# Fitting a minibinder to a tetratricopeptide repeat protein

The surface in question belonged to a tetratricopeptide repeat protein from Bacteroidota. It spanned several helices and their adjoining loops, mixing aromatic and aliphatic side chains with polar and charged ones. Its partner was a helical minibinder of 70 residues, for which no binding pose could be confidently predicted at the outset.

Target: MNTPPTRLQQLLAFYDADPNDAFTIYALATEYRAQEPEKAWGYYEKLLAEHPDYVGTYYHAGKLLEQFDKKNEAEKVYRTGLVVARKAGQQHAASELMQALNACLGLDYEDD

Starting binder: QKLSFAELIEELERKAEIAKKQGSNSPEIKSGIRFAEKQLKKLKKSEDDDEEKLIYTAETLLEIFAKMIQ

Here is the predicted structure of the unmutated complex.
Amino acid sequence: MNTPPTRLQQLLAFYDADPNDAFTIYALATEYRAQEPEKAWGYYEKLLAEHPDYVGTYYHAGKLLEQFDKKNEAEKVYRTGLVVARKAGQQHAASELMQALNACLGLDYEDD
Amino acid sequence: QKLSFAELIEELERKAEIAKKQGSNSPEIKSGIRFAEKQLKKLKKSEDDDEEKLIYTAETLLEIFAKMIQ
Repeated sequence: MNTPPTRLQQLLAFYDADPNDAFTIYALATEYRAQEPEKAWGYYEKLLAEHPDYVGTYYHAGKLLEQFDKKNEAEKVYRTGLVVARKAGQQHAASELMQALNACLGLDYEDD
Repeated sequence: QKLSFAELIEELERKAEIAKKQGSNSPEIKSGIRFAEKQLKKLKKSEDDDEEKLIYTAETLLEIFAKMIQ
């Protein structure tokens, strides 16, 4: 070993050791989000499938789908996240998801 | 200056305790606390291994946990 591992390499090692840990999956998605959005999507997709109660996923997954020009899929993710957030009593997350959903649908827009 | 391994572990433990008091109602924070505690146990057991790797691992955990809190 000539150099210490990067943060990404460390996160990947954590993931290899426990690929079902929701926090590790979320941290990897966050690490990839800016520079490799398709890889970030893969980890958000895993969270949606395997940890649907992980409320933080829905906002970012929906925003990423809009970035991919997949508004219909983003709408579905936001609506699901809103139900999950409300069930969990997560008022702030629910408010953010509602705002994102309305923006995605064009319902919060008032042009002159 | 860089912190020693022992100092990094103390800082991580302190941040985990603060987050536990602040974030008990968030699944993301709860899962992050459990993850950090699990890795802390592993780091304490391997204390006499490659010190550079242990310090780097502890620094990485601090960065991840800091992002989770704020």

Every structure here, and every gain, loss or tie, was computed rather than measured. Each candidate was made by mutating the best design so far and was compared with it.

## p.Pro27Leu

This mutation in binder helix 2 scored about level with the starting design. Leucine offered more hydrophobic surface than proline, but the pose remained uncertain, and the change was dropped.

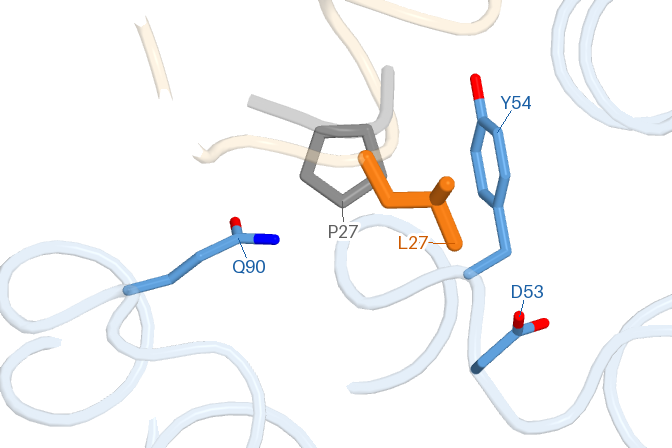
p.Pro27Leu near target Asp53, Tyr54 and Gln90, with the old side chain in gray, the new in orange and target residues in blue. Here and below, any dashes link polar atoms that lie close in one sampled model; the description keeps to bonds found in a majority of the models.

## p.Phe35Val + p.Glu63Val

The pair underperformed in silico. It removed an aromatic ring from helix 2 and a charge from helix 3, but without a dependable pose, contacts could not explain the decline.

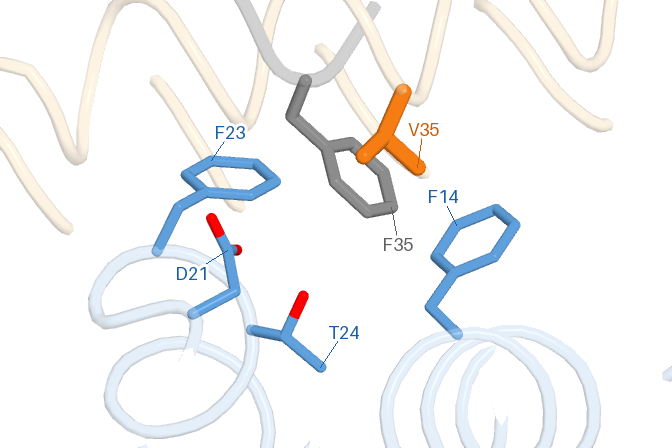
p.Phe35Val with target Phe14, Asp21, Phe23 and Thr24.

## p.Gln39Glu

Predicted affinity was essentially unchanged by this helix 2 mutation. The glutamate lay against target Phe14, where no reliable contact had been assignable before, but it was not retained.

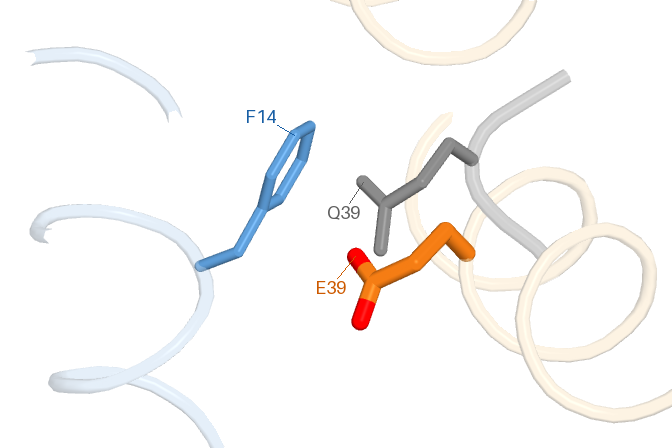
p.Gln39Glu beside target Phe14.

## p.Tyr56Phe + p.Leu61Arg

These helix 3 mutations were expected to reduce affinity. One removed a hydroxyl and the other put a charge in place of a hydrophobic side chain. The pose stayed unresolved, leaving the cause open.

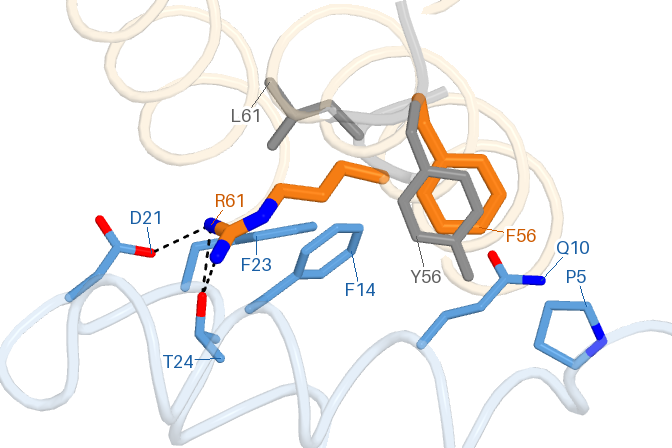
p.Tyr56Phe + p.Leu61Arg, with the old binder overlaid on the new pose, near target Pro5, Gln10, Phe14 and Phe23.

## p.Tyr56Leu + p.Lys67Trp

This candidate tied, roughly, with the starting design. From helix 3, leucine reached target Pro5 and tryptophan rested on target Arg7, Ala27 and Thr30. These newly defined contacts brought no clear advantage, and neither mutation was kept.

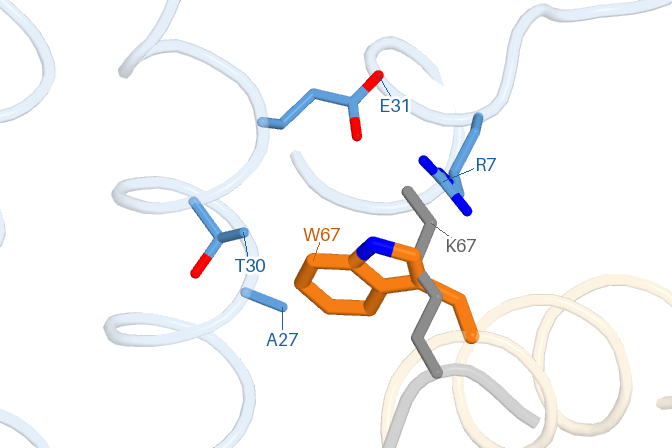
p.Lys67Trp with target Arg7, Ala27, Thr30 and Glu31.

## p.Tyr56Asp

The substitution was neutral in silico. The short, charged aspartate only grazed target Pro4, Pro5 and Gln10, and the starting design remained the reference.

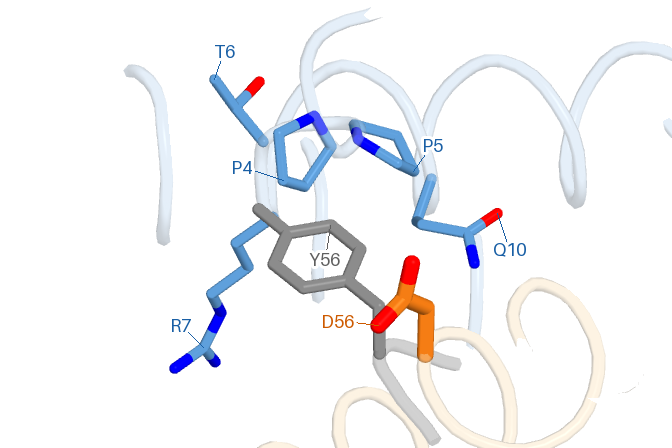
p.Tyr56Asp near target Pro4, Pro5 and Gln10.

## p.Gly32Asn + p.Lys38Leu

Together these helix 2 mutations scored below the starting design. They added bulk at a glycine and removed a positive charge, but no trustworthy pose emerged to show which mattered.

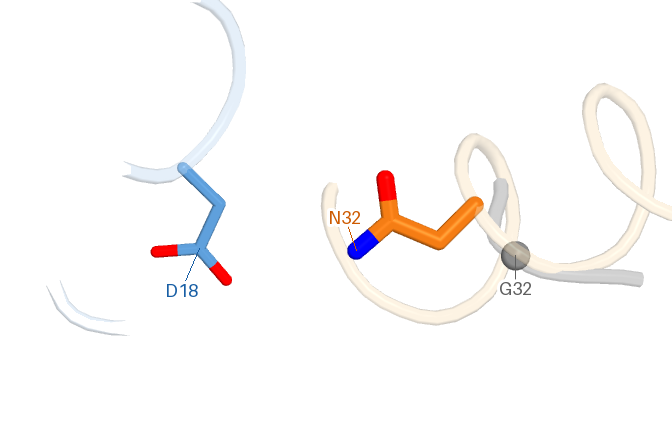
p.Gly32Asn near target Asp18, with the old binder overlaid on the new pose.

## p.Phe35Asn + p.Tyr56Lys

A loss of predicted affinity followed. Two aromatic residues had become polar ones, perhaps costing useful hydrophobic surface, although the still uncertain pose could not confirm this.

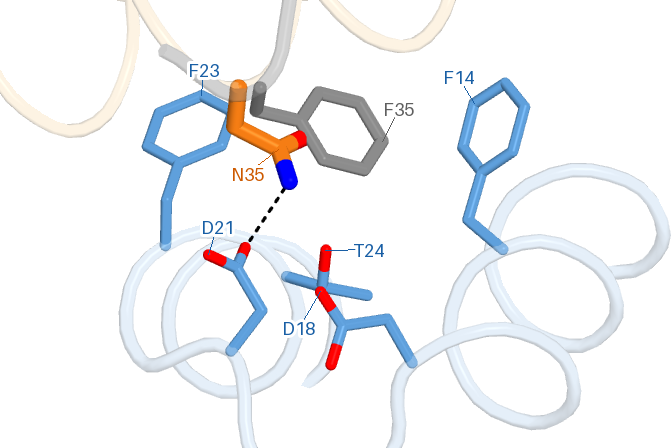
p.Phe35Asn with target Phe14, Asp21, Phe23 and Thr24.

## p.Met68Tyr

This mutation outperformed the starting design by a wide margin in silico and was carried forward. The pose now became well defined. Near the end of helix 3, the tyrosine packed against target Phe23, Ala27 and Thr30 and formed hydrogen bonds with target Glu31 and the Ala27 backbone. A rigid ring with a polar tip probably anchored this mixed patch better than flexible methionine could.

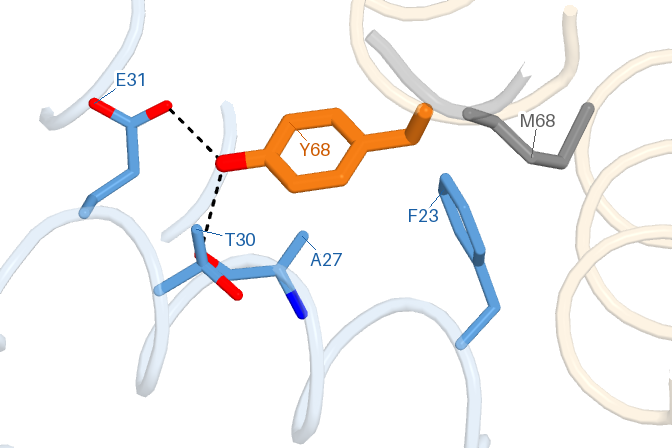
p.Met68Tyr with target Phe23, Ala27, Thr30 and Glu31.

## p.Pro27Val + p.Thr57Ile

The candidate scored much like the best design so far and was set aside. Proline had skimmed target Asp53, Tyr54 and Gln90, whereas valine sat more firmly on the first two. In helix 3, isoleucine gave up threonine's hydrogen bond to target Gln10 and hardly reached that residue. Gain and loss may have cancelled.

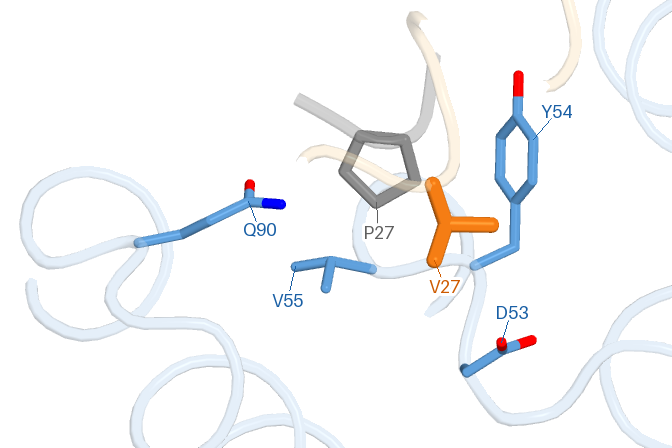
p.Pro27Val with target Asp53, Tyr54, Val55 and Gln90.

## p.Gly32Met

This change was expected to reduce affinity sharply. Glycine had just brushed target Phe23, and methionine packed against it. Elsewhere, binder Ser31 lost its hydrogen bond to target Tyr54, binder Tyr56 its packing on target Gln10, and binder Glu63 its salt bridge to target Arg7. The long side chain seemed to act as a wedge between the proteins.

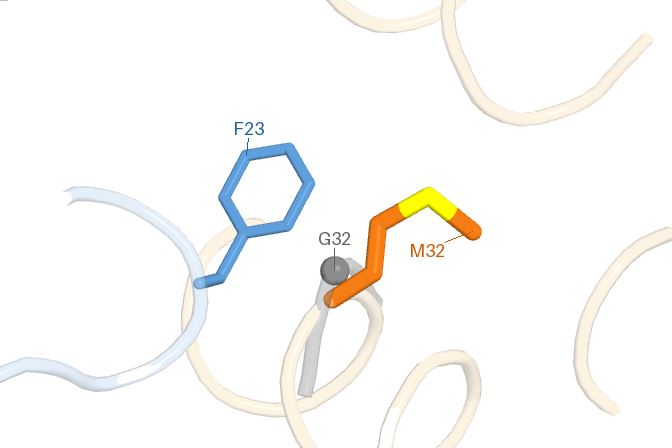
p.Gly32Met beside target Phe23.

## p.Phe35Trp

Tryptophan underperformed phenylalanine in silico. It preserved the packing on target Phe14 and Phe23 and added a hydrogen bond to target Thr24, while binder Pro27 settled against target Gln90. However, the bond between binder Ser31 and target Tyr54 disappeared, suggesting that the larger ring shifted helix 2.

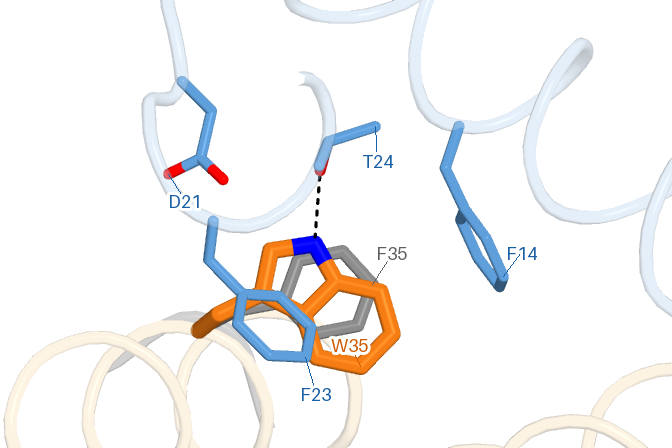
p.Phe35Trp with target Phe14, Asp21, Phe23 and Thr24.

## p.Phe35His

Histidine scored far below the best design so far. The original ring had lain against target Phe14 and Phe23, and without it the pose was no longer reliable. A smaller, more polar ring was probably a poor partner for those hydrophobic residues.

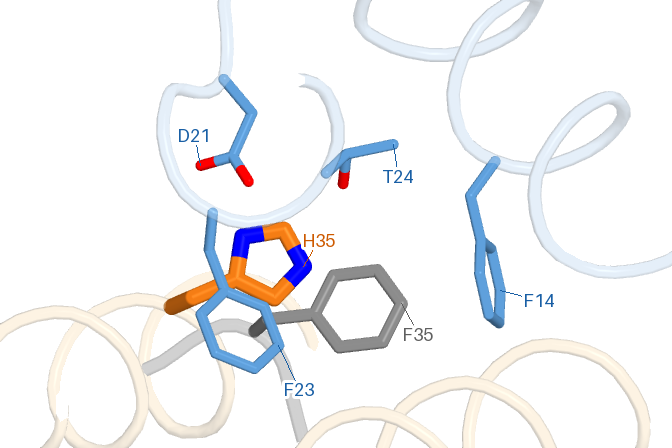
p.Phe35His with target Phe14, Asp21, Phe23 and Thr24.

## p.Glu28Asp + p.Ser31Tyr

This helix 2 pair was expected to enhance affinity, and both mutations were kept. Glutamate had packed on target Tyr54 and Gly56 and hydrogen-bonded to the Gly56 backbone. The shorter aspartate packed on target Tyr54 and Val55 and bonded to the backbone of both Val55 and Gly56, a good use of a carboxylate's two oxygens.

Tyrosine replaced serine's hydrogen bond to target Tyr54 with one to Asp53, and lay against both residues and Ala22. Binder Pro27 also gained contact with target Ala88, and binder Phe35 with target Asp21. The benefit could not be assigned to either mutation alone.

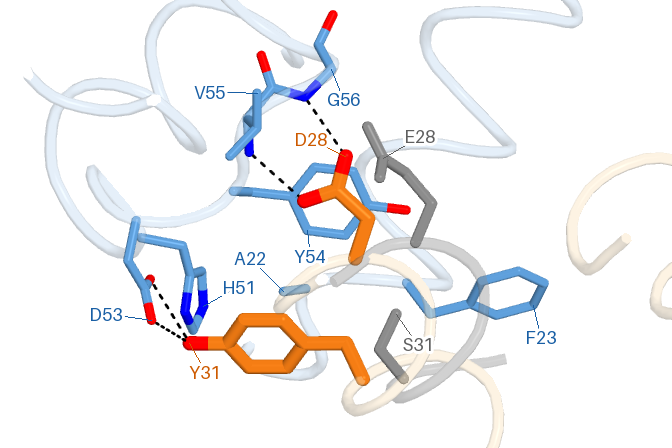
p.Glu28Asp + p.Ser31Tyr with target Ala22, Asp53, Tyr54, Val55 and Gly56.

## p.Phe35Gln + p.Lys67Trp

The combination underperformed badly in silico, and confidence in the pose vanished. Phenylalanine had covered target Phe14, Asp21 and Phe23. Lysine had formed a salt bridge with target Glu31, while lying near the like charge of target Arg7. The histidine result made loss of the phenylalanine a likely cause, though the two effects were not separated.

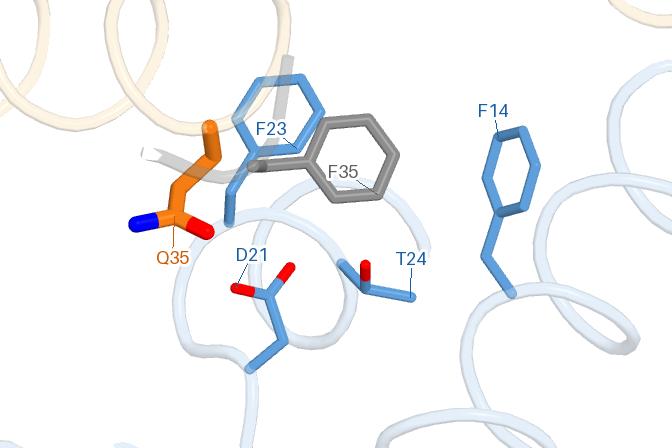
p.Phe35Gln with target Phe14, Asp21, Phe23 and Thr24.

## p.Tyr56Phe

On its own, this mutation made little difference to predicted affinity. Tyrosine had rested on target Pro4, and phenylalanine extended the contact to Pro5 and Gln10. The hydroxyl appeared dispensable, but with nothing clearly gained, tyrosine stayed.

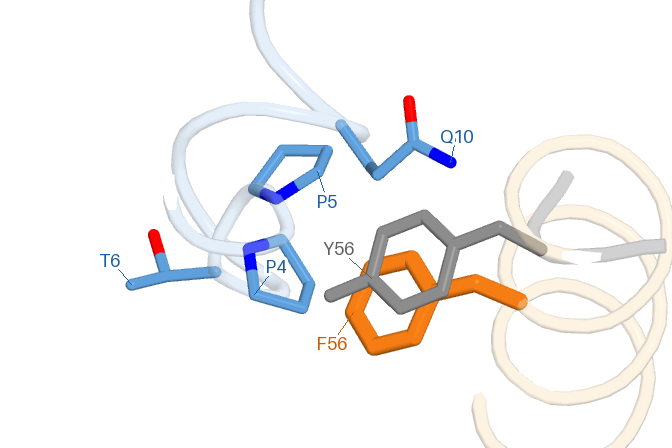
p.Tyr56Phe with target Pro4, Pro5, Thr6 and Gln10.

## p.Ile64Leu

Leucine in helix 3 scored far above isoleucine and was adopted. It kept the packing on target Arg7, Leu11 and Phe23 but left Phe14. The backbone of binder Tyr56 gained a hydrogen bond to target Gln10, and binder Tyr68 traded its bond to target Glu31 for one to Thr30. Binder Lys67 lost its salt bridge to target Glu31, and binder Ile69 its contact with target Phe23.

These exchanges did not obviously explain so large a gain. Leucine branches farther from the backbone and favors helices, so it may have seated helix 3 more comfortably.

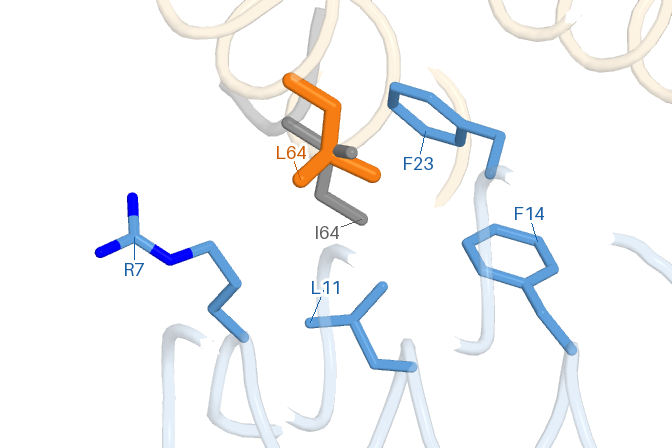
p.Ile64Leu with target Arg7, Leu11, Phe14 and Phe23.

## p.Gly32Ala

Even one added methyl group was expected to reduce affinity, and glycine was retained. Alanine pressed on target Phe23, which glycine had only skirted. As with methionine, more contact gave a poorer result, implying little room for a side chain.

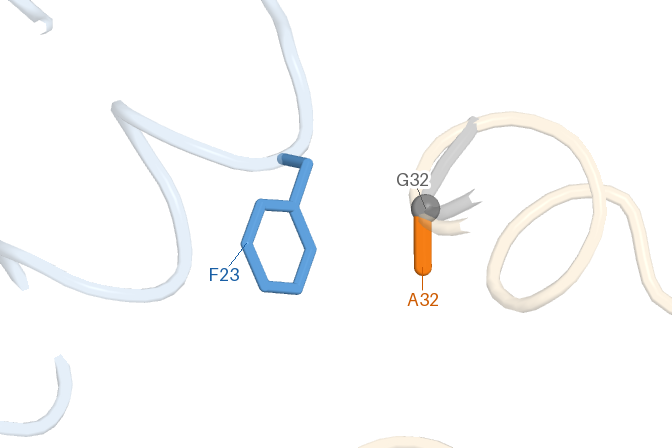
p.Gly32Ala beside target Phe23.

## The resulting design

The best design overall carried p.Glu28Asp + p.Ser31Tyr + p.Ile64Leu + p.Met68Tyr. It far outperformed the start in silico, and its interface was predicted with confidence.

Final binder: QKLSFAELIEELERKAEIAKKQGSNSPDIKYGIRFAEKQLKKLKKSEDDDEEKLIYTAETLLELFAKYIQ

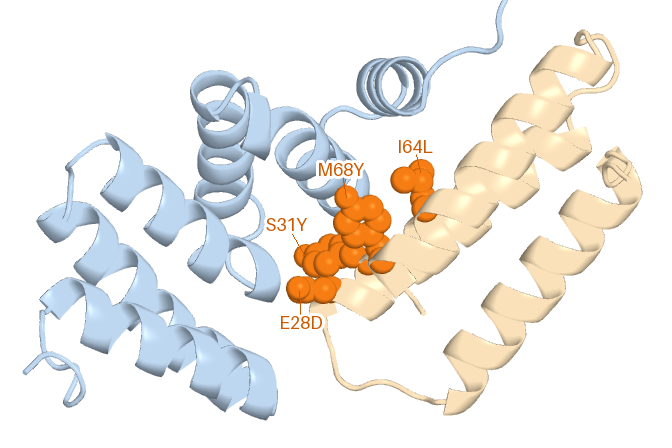
The final complex, with the target in pale blue, the binder in pale orange and side chains that differ from the start as orange spheres.

## What this surface asked of a binder

The predictions favored a hydrophobic center over target Leu11, Phe14 and Phe23, supplied by binder Phe35, Leu61 and Leu64, with glycine at 32 leaving room for target Phe23. At one side, they favored tyrosine at binder position 68, packing on target Phe23, Tyr26, Ala27 and Thr30 while hydrogen-bonding to Thr30. At the other, they favored binder Asp28 and Tyr31 together, pairing with the backbone and side chains of target residues 53 to 56.

Polar contacts completed the modelled interface, joining binder Lys38, Thr60 and Glu63 to target Asp18, Gln10 and Arg7, respectively. Binder positions 27, 39 and 56 seemed more tolerant, though some evidence came from poorly defined poses. The predictions argued against adding a side chain at 32, replacing Phe35 with a larger or more polar residue, or assuming that extra contact meant a better fit.